# Side-chain replacements in a nanobody against CbpM

The target is the chaperone modulatory protein CbpM from Gammaproteobacteria.

Target sequence: MSKSEIVVIESQHEHVLFTLEEVCERCDIHVDIIVEMIEYGIVEPVEPIEPIEQSTESIWYFNSHALVRLQRAQRLMNGLELNLSGVALSLELMDEIEELQQRIVILSRQLP

Starting nanobody, numbered sequentially along the chain: EVQLVESGGGLVQAGGSLRLSCVASGIDGLLVLAAWYRQPPGNERDWVATILLVITNYADSVKGRFTVSRDNAKNTLYLQMNSLEPEDTATYYCWDDMRGIWGQGTLVTVSS

All structures and binding outcomes here are computed predictions, and none has been measured.

## Leu33→Ile

How does Leu33→Ile in the nanobody's CDR1 change affinity for CbpM?

Result: Predicted affinity falls sharply, so the starting design remains the baseline. Leu33 rests against the target's Arg72, Leu76 and Met94, whereas the mutant has no reliable bound structure. Isoleucine is the same size but branches nearer the backbone, which suggests that shape matters here.

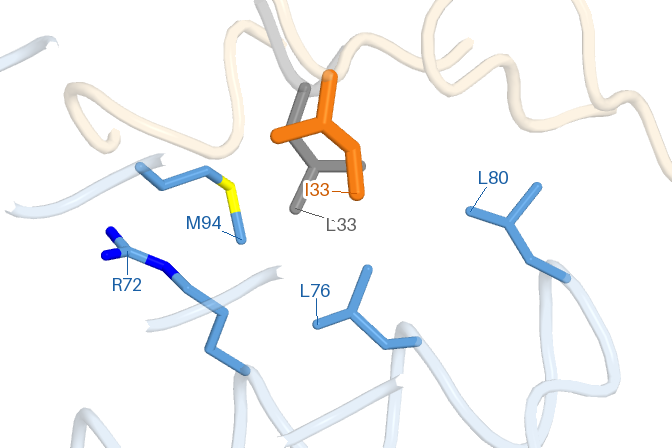
Leu33→Ile, with the old side chain gray, the new one orange, and target residues Arg72, Leu76, Leu80 and Met94 blue. Throughout, dashed lines are the polar contacts of just the one model drawn; the text goes by what most predictions agree on, which may be fewer bonds.

## Thr56→Val

Does the Thr56→Val mutant, altered in CDR2, lose affinity?

Result: No, predicted affinity is about the same, and the baseline stands. Both side chains only graze the target's Leu80, so the threonine hydroxyl seems dispensable. Elsewhere, the binder's Arg99 loses its hydrogen bond to target Gln101 at no evident cost.

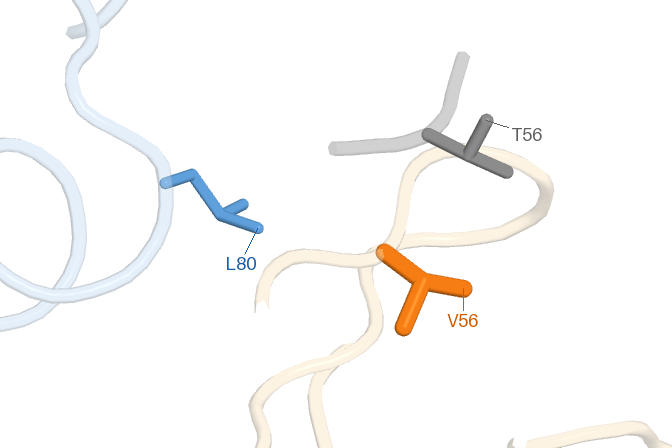
Thr56→Val beside the target's Leu80.

## Ile55→Ala

Suppose we introduce Ile55→Ala in CDR2. What happens to binding?

Result: Modelled binding stays put, and Ile55 is retained. Like isoleucine, alanine merely brushes the target's Leu80, so there is probably little packing to lose. The binder's Asp28 also slips away from target Gln101.

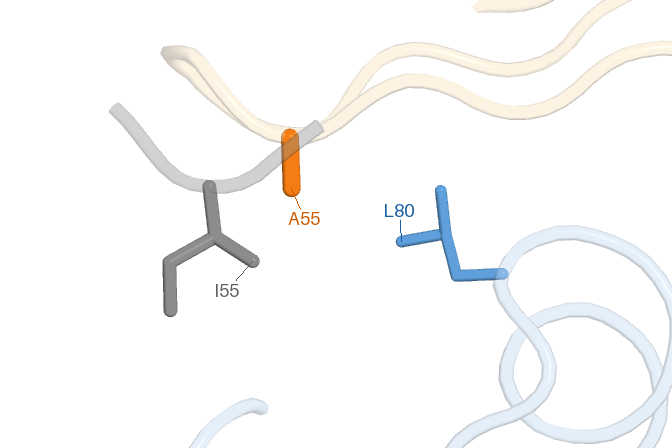
Ile55→Ala beside the target's Leu80.

## Asp28→Leu and Leu52→Asp

Claim: combining Asp28→Leu in CDR1 with Leu52→Asp in CDR2 beats the baseline. Agree or disagree?

Result: Disagree; predicted binding is far worse, and neither replacement is kept. In the baseline, Asp28 meets the target's Gln101 and Val105, while Leu52 meets its Leu80. The mutant cannot be placed with confidence. Putting a charge against Leu80 is a plausible penalty, but either replacement could be responsible.

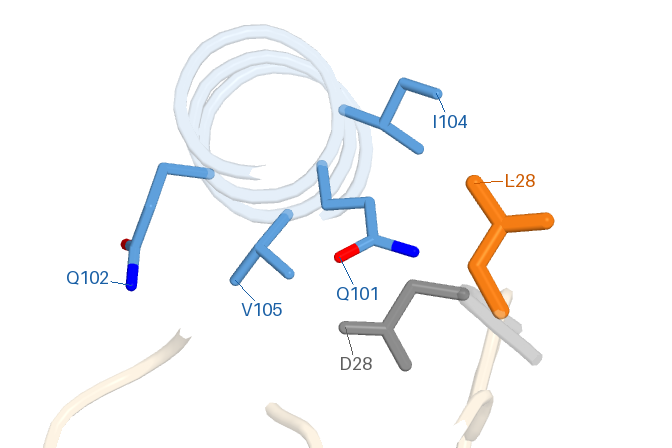
Asp28→Leu near target residues Gln101, Gln102, Ile104 and Val105.

## Leu30→Thr

How does Leu30→Thr in CDR1 change affinity?

Result: The prediction leaves it essentially unchanged, so Leu30 stays. Either residue makes only glancing contact with the target's Gln101, which may be why a smaller, more polar side chain is tolerated. The hydrogen bond from the binder's Arg99 to that glutamine disappears.

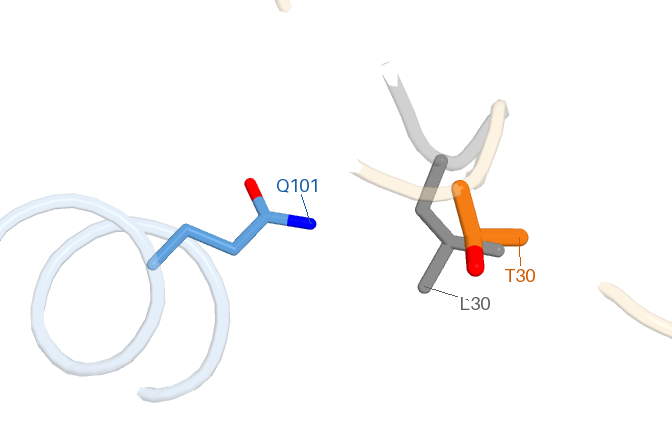
Leu30→Thr next to the target's Gln101.

## Ile27→Trp

Does the Ile27→Trp mutant, with a bulkier CDR1, lose affinity?

Result: No, computed affinity is preserved, and the baseline holds. Ile27 touches the target's Val105, and tryptophan reaches its Ile104 as well. Meanwhile, the binder's Asp28 and Arg99 both lose contact with target Gln101. Covering more hydrophobic surface here brings no net gain.

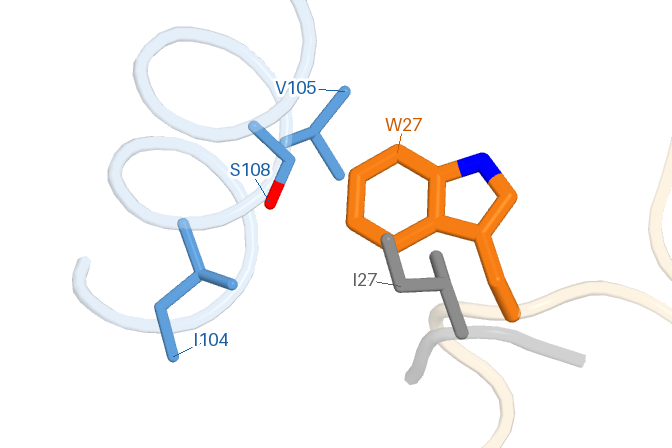
Ile27→Trp with target residues Ile104, Val105 and Ser108.

## Leu33→Ala

If we introduce Leu33→Ala in CDR1, what happens to binding?

Result: Predicted binding decreases, and leucine is kept. No dependable complex emerges for the mutant. A lone methyl group is probably too short to fill the space that leucine occupies among the target's Arg72, Leu76 and Met94.

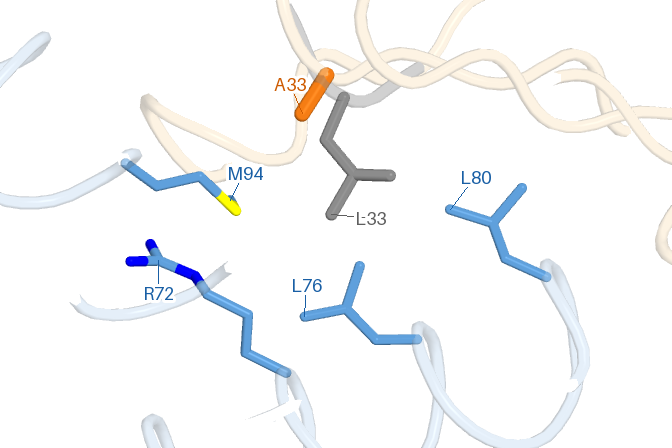
Leu33→Ala among target residues Arg72, Leu76, Leu80 and Met94.

## Asp28→Leu and Arg99→Thr

Claim: Asp28→Leu in CDR1 plus Arg99→Thr in CDR3 makes a better binder. Agree or disagree?

Result: Disagree; it is predicted to bind much worse and is dropped. Baseline Asp28 lies against the target's Gln101 and Val105, and Arg99 hydrogen-bonds to that same glutamine. The mutant's placement is uncertain. Both mutants containing Asp28→Leu fare badly, which casts suspicion on it, but neither isolates it.

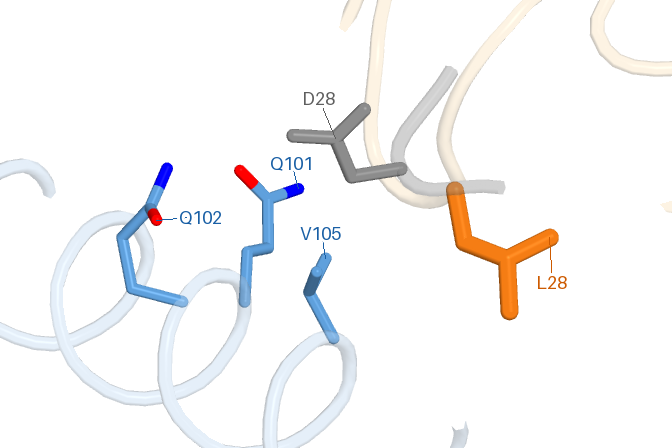
Asp28→Leu, overlaid on the baseline pose, near target residues Gln101, Gln102 and Val105.

## Thr50→Pro

How does Thr50→Pro in CDR2 change affinity?

Result: It raises predicted affinity, and this mutant becomes the baseline. Threonine touches the target's Leu80, while proline touches both Gly79 and Leu80. Its compact, nonpolar ring probably suits the surface left open by a glycine. Elsewhere, binder Val32 gains contact with target Met94, binder Asp28 leaves target Gln101, and binder Met98 loses a backbone hydrogen bond to target Arg72.

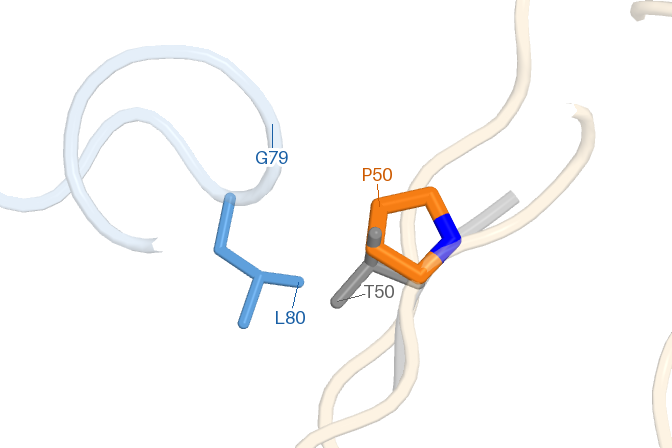
Thr50→Pro beside the target's Gly79 and Leu80.

## Leu33→Phe

Does the Leu33→Phe mutant lose affinity relative to the new baseline?

Result: No, modelled affinity holds about level, and the replacement is not adopted. The ring keeps leucine's contacts with the target's Arg72, Leu76 and Met94 and adds Arg75, so the site appears to have room for an aromatic group. The binder's Val32 loses contact with target Met94, perhaps offsetting that gain.

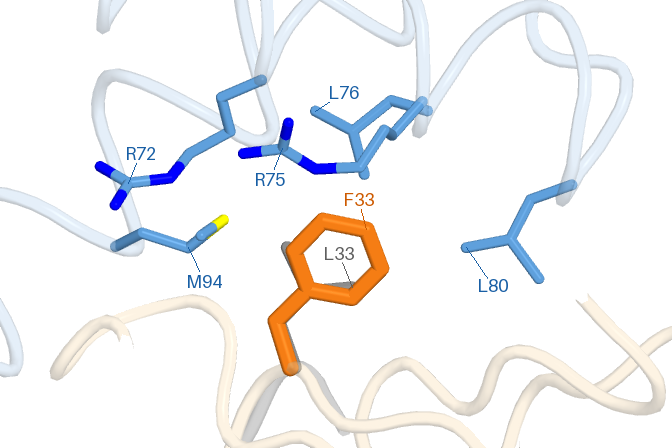
Leu33→Phe among target residues Arg72, Arg75, Leu76, Leu80 and Met94.

## Leu52→Gln and Trp95→Gln

Suppose we introduce Leu52→Gln in CDR2 and Trp95→Gln in CDR3. What happens to binding?

Result: Predicted binding drops steeply, and the baseline is unchanged. Leu52 sits against the target's Leu80, and Trp95 skims its Arg75; with two glutamines, no trustworthy binding arrangement is found. Lost hydrophobic packing is a likely cause, though the two effects cannot be separated.

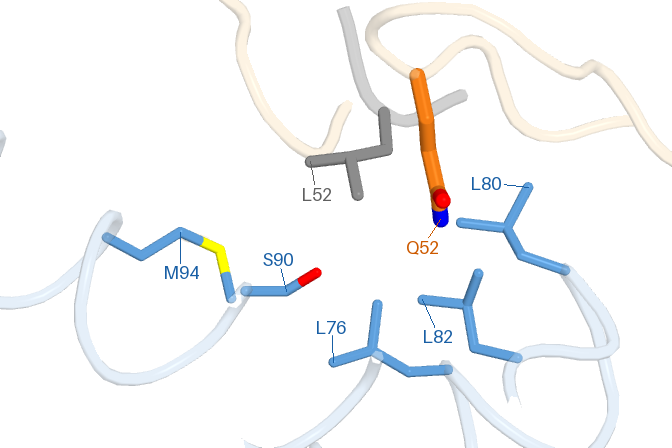
Leu52→Gln, overlaid on the baseline pose, with target residues Leu76, Leu80, Leu82, Ser90 and Met94.

## Leu33→Phe and Ala34→Val

Claim: pairing Leu33→Phe with Ala34→Val in CDR1 improves on the baseline. Agree or disagree?

Result: Agree, it is predicted to bind better, and both replacements join Pro50 in the baseline. Phe33 again adds the target's Arg75 to leucine's contacts. Binder Leu30 gains a backbone hydrogen bond to target Gln101, while binder Arg99 loses its bond there and binder Val32 leaves target Met94.

Since Phe33 alone is neutral, Val34 appears to make the difference, by itself or together with the ring. Neither alanine nor valine at 34 steadily touches CbpM, so the effect may come through the shape of the loop.

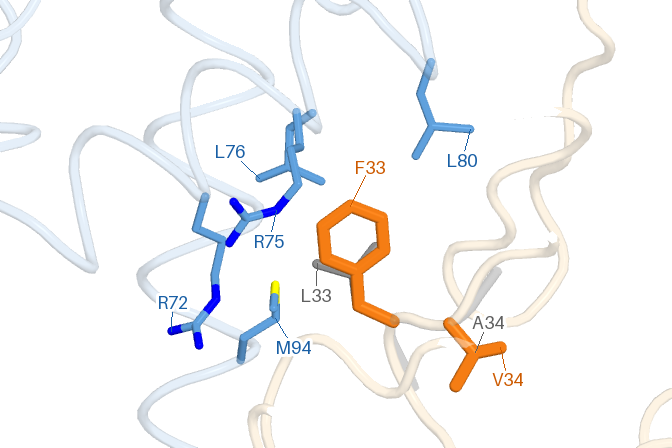
Leu33→Phe and Ala34→Val with target residues Arg72, Arg75, Leu76, Leu80 and Met94.

## Leu30→Pro and Pro50→Thr

How does affinity change with Leu30→Pro in CDR1 and the reversal Pro50→Thr in CDR2?

Result: Computed affinity is far lower, so both are discarded. Proline at 30, which lacks a backbone NH, loses the hydrogen bond to the target's Gln101. Threonine at 50 keeps the target's Leu80 but gives up Gly79. Binder Phe33 also loses target Arg72, although binder Met98 gains target Ile97. Both replacements may contribute to the decline.

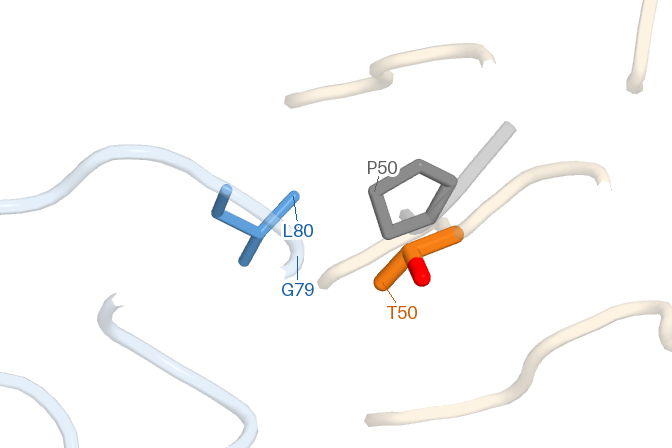
Pro50→Thr beside the target's Gly79 and Leu80.

## Pro50→His

Does the Pro50→His mutant lose affinity?

Result: Yes, the predicted loss is large, and Pro50 stays. Proline fits against the target's Gly79 and Leu80, whereas the histidine mutant has no well-defined position on CbpM. A larger, polar ring probably cannot fit so close to the target helix.

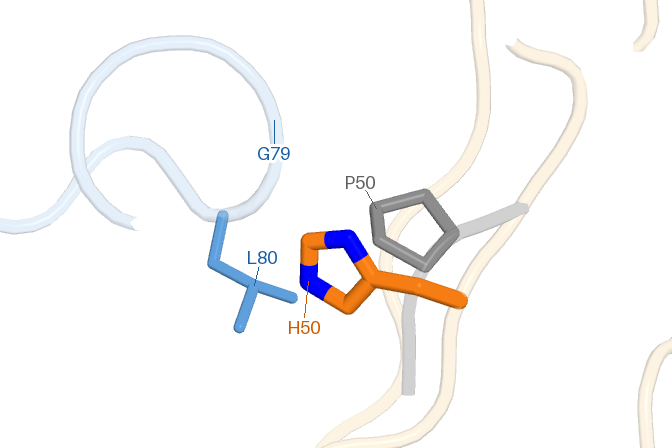
Pro50→His, overlaid on the baseline pose, beside the target's Gly79 and Leu80.

## Val32→Tyr and Phe33→Tyr

If we put Val32→Tyr and Phe33→Tyr into CDR1, what happens to binding?

Result: Modelled binding decreases, and neither is carried forward. Tyr32 keeps valine's contact with the target's Ile97, adds Met94 and Glu98, and hydrogen-bonds to the latter. Tyr33 retains the target's Arg72, Leu76 and Met94 but loses Arg75. Binder Asp28 leaves target Val105, while binder Met98 gains target Arg72. These contacts do not clearly explain the decline; crowding or a partly buried hydroxyl may be involved.

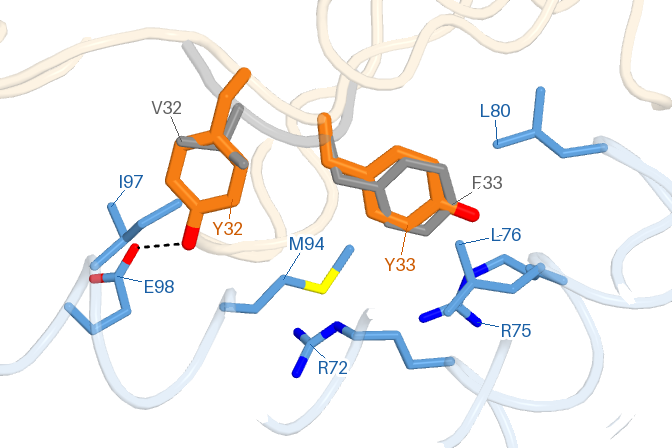
Val32→Tyr and Phe33→Tyr with target residues including Arg72, Arg75, Leu76, Met94, Ile97 and Glu98.

## Gly100→Leu

Claim: the Gly100→Leu mutant, altered in CDR3, binds better than the baseline. Agree or disagree?

Result: Agree, predicted binding improves, and Leu100 enters the baseline. Glycine makes no lasting contact with CbpM, whereas leucine reaches the target's Val68. The gain probably comes from covering this additional hydrophobic surface.

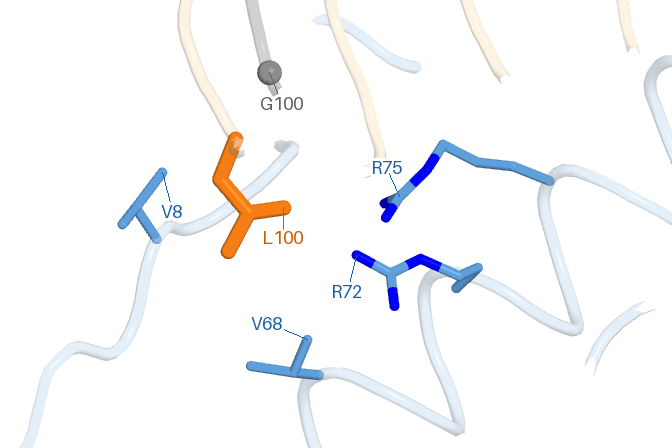
Gly100→Leu near target residues Val8, Val68, Arg72 and Arg75.

## What CbpM wants from a binder

The best design combines Leu33→Phe, Ala34→Val, Thr50→Pro and Gly100→Leu. Its interface is confidently modelled, and it is predicted to bind far better than the start.

Final sequence: EVQLVESGGGLVQAGGSLRLSCVASGIDGLLVFVAWYRQPPGNERDWVAPILLVITNYADSVKGRFTVSRDNAKNTLYLQMNSLEPEDTATYYCWDDMRLIWGQGTLVTVSS

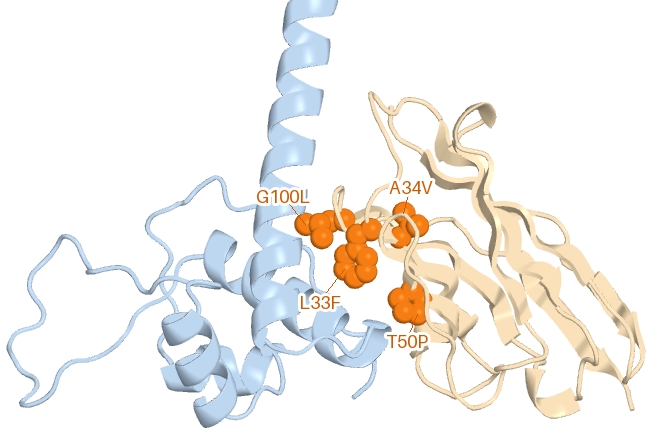
The final complex, with CbpM pale blue, the nanobody pale orange, and side chains that differ from the start as orange spheres.

The predictions favor well-fitted nonpolar side chains against CbpM's helices. Binder position 33 suits leucine or phenylalanine among the target's Arg72, Leu76 and Met94, with phenylalanine next to Val34 doing best. Binder Pro50 covers target Gly79 and Leu80, binder Leu52 meets target Leu80 and Met94, and binder Leu100 reaches target Val68.

Polar contacts accompany this packing. The binder's Asp97 forms salt bridges with target Arg72 and Arg75, its Asn57 hydrogen-bonds to the backbone of target Gly79, and its Leu30 backbone bonds to target Gln101. The binder's Tyr37, Trp95 and Trp102 also gather on target Ile6. None of these interactions is tested in isolation.

The replacements tried singly at binder positions 27, 30, 55 and 56 make little difference. The predictions disfavor isoleucine or alanine at 33 and histidine at 50. Less certainly, because the evidence comes from paired replacements, they also disfavor polar residues at 52, leucine at 28, proline at 30, and tyrosines at both 32 and 33.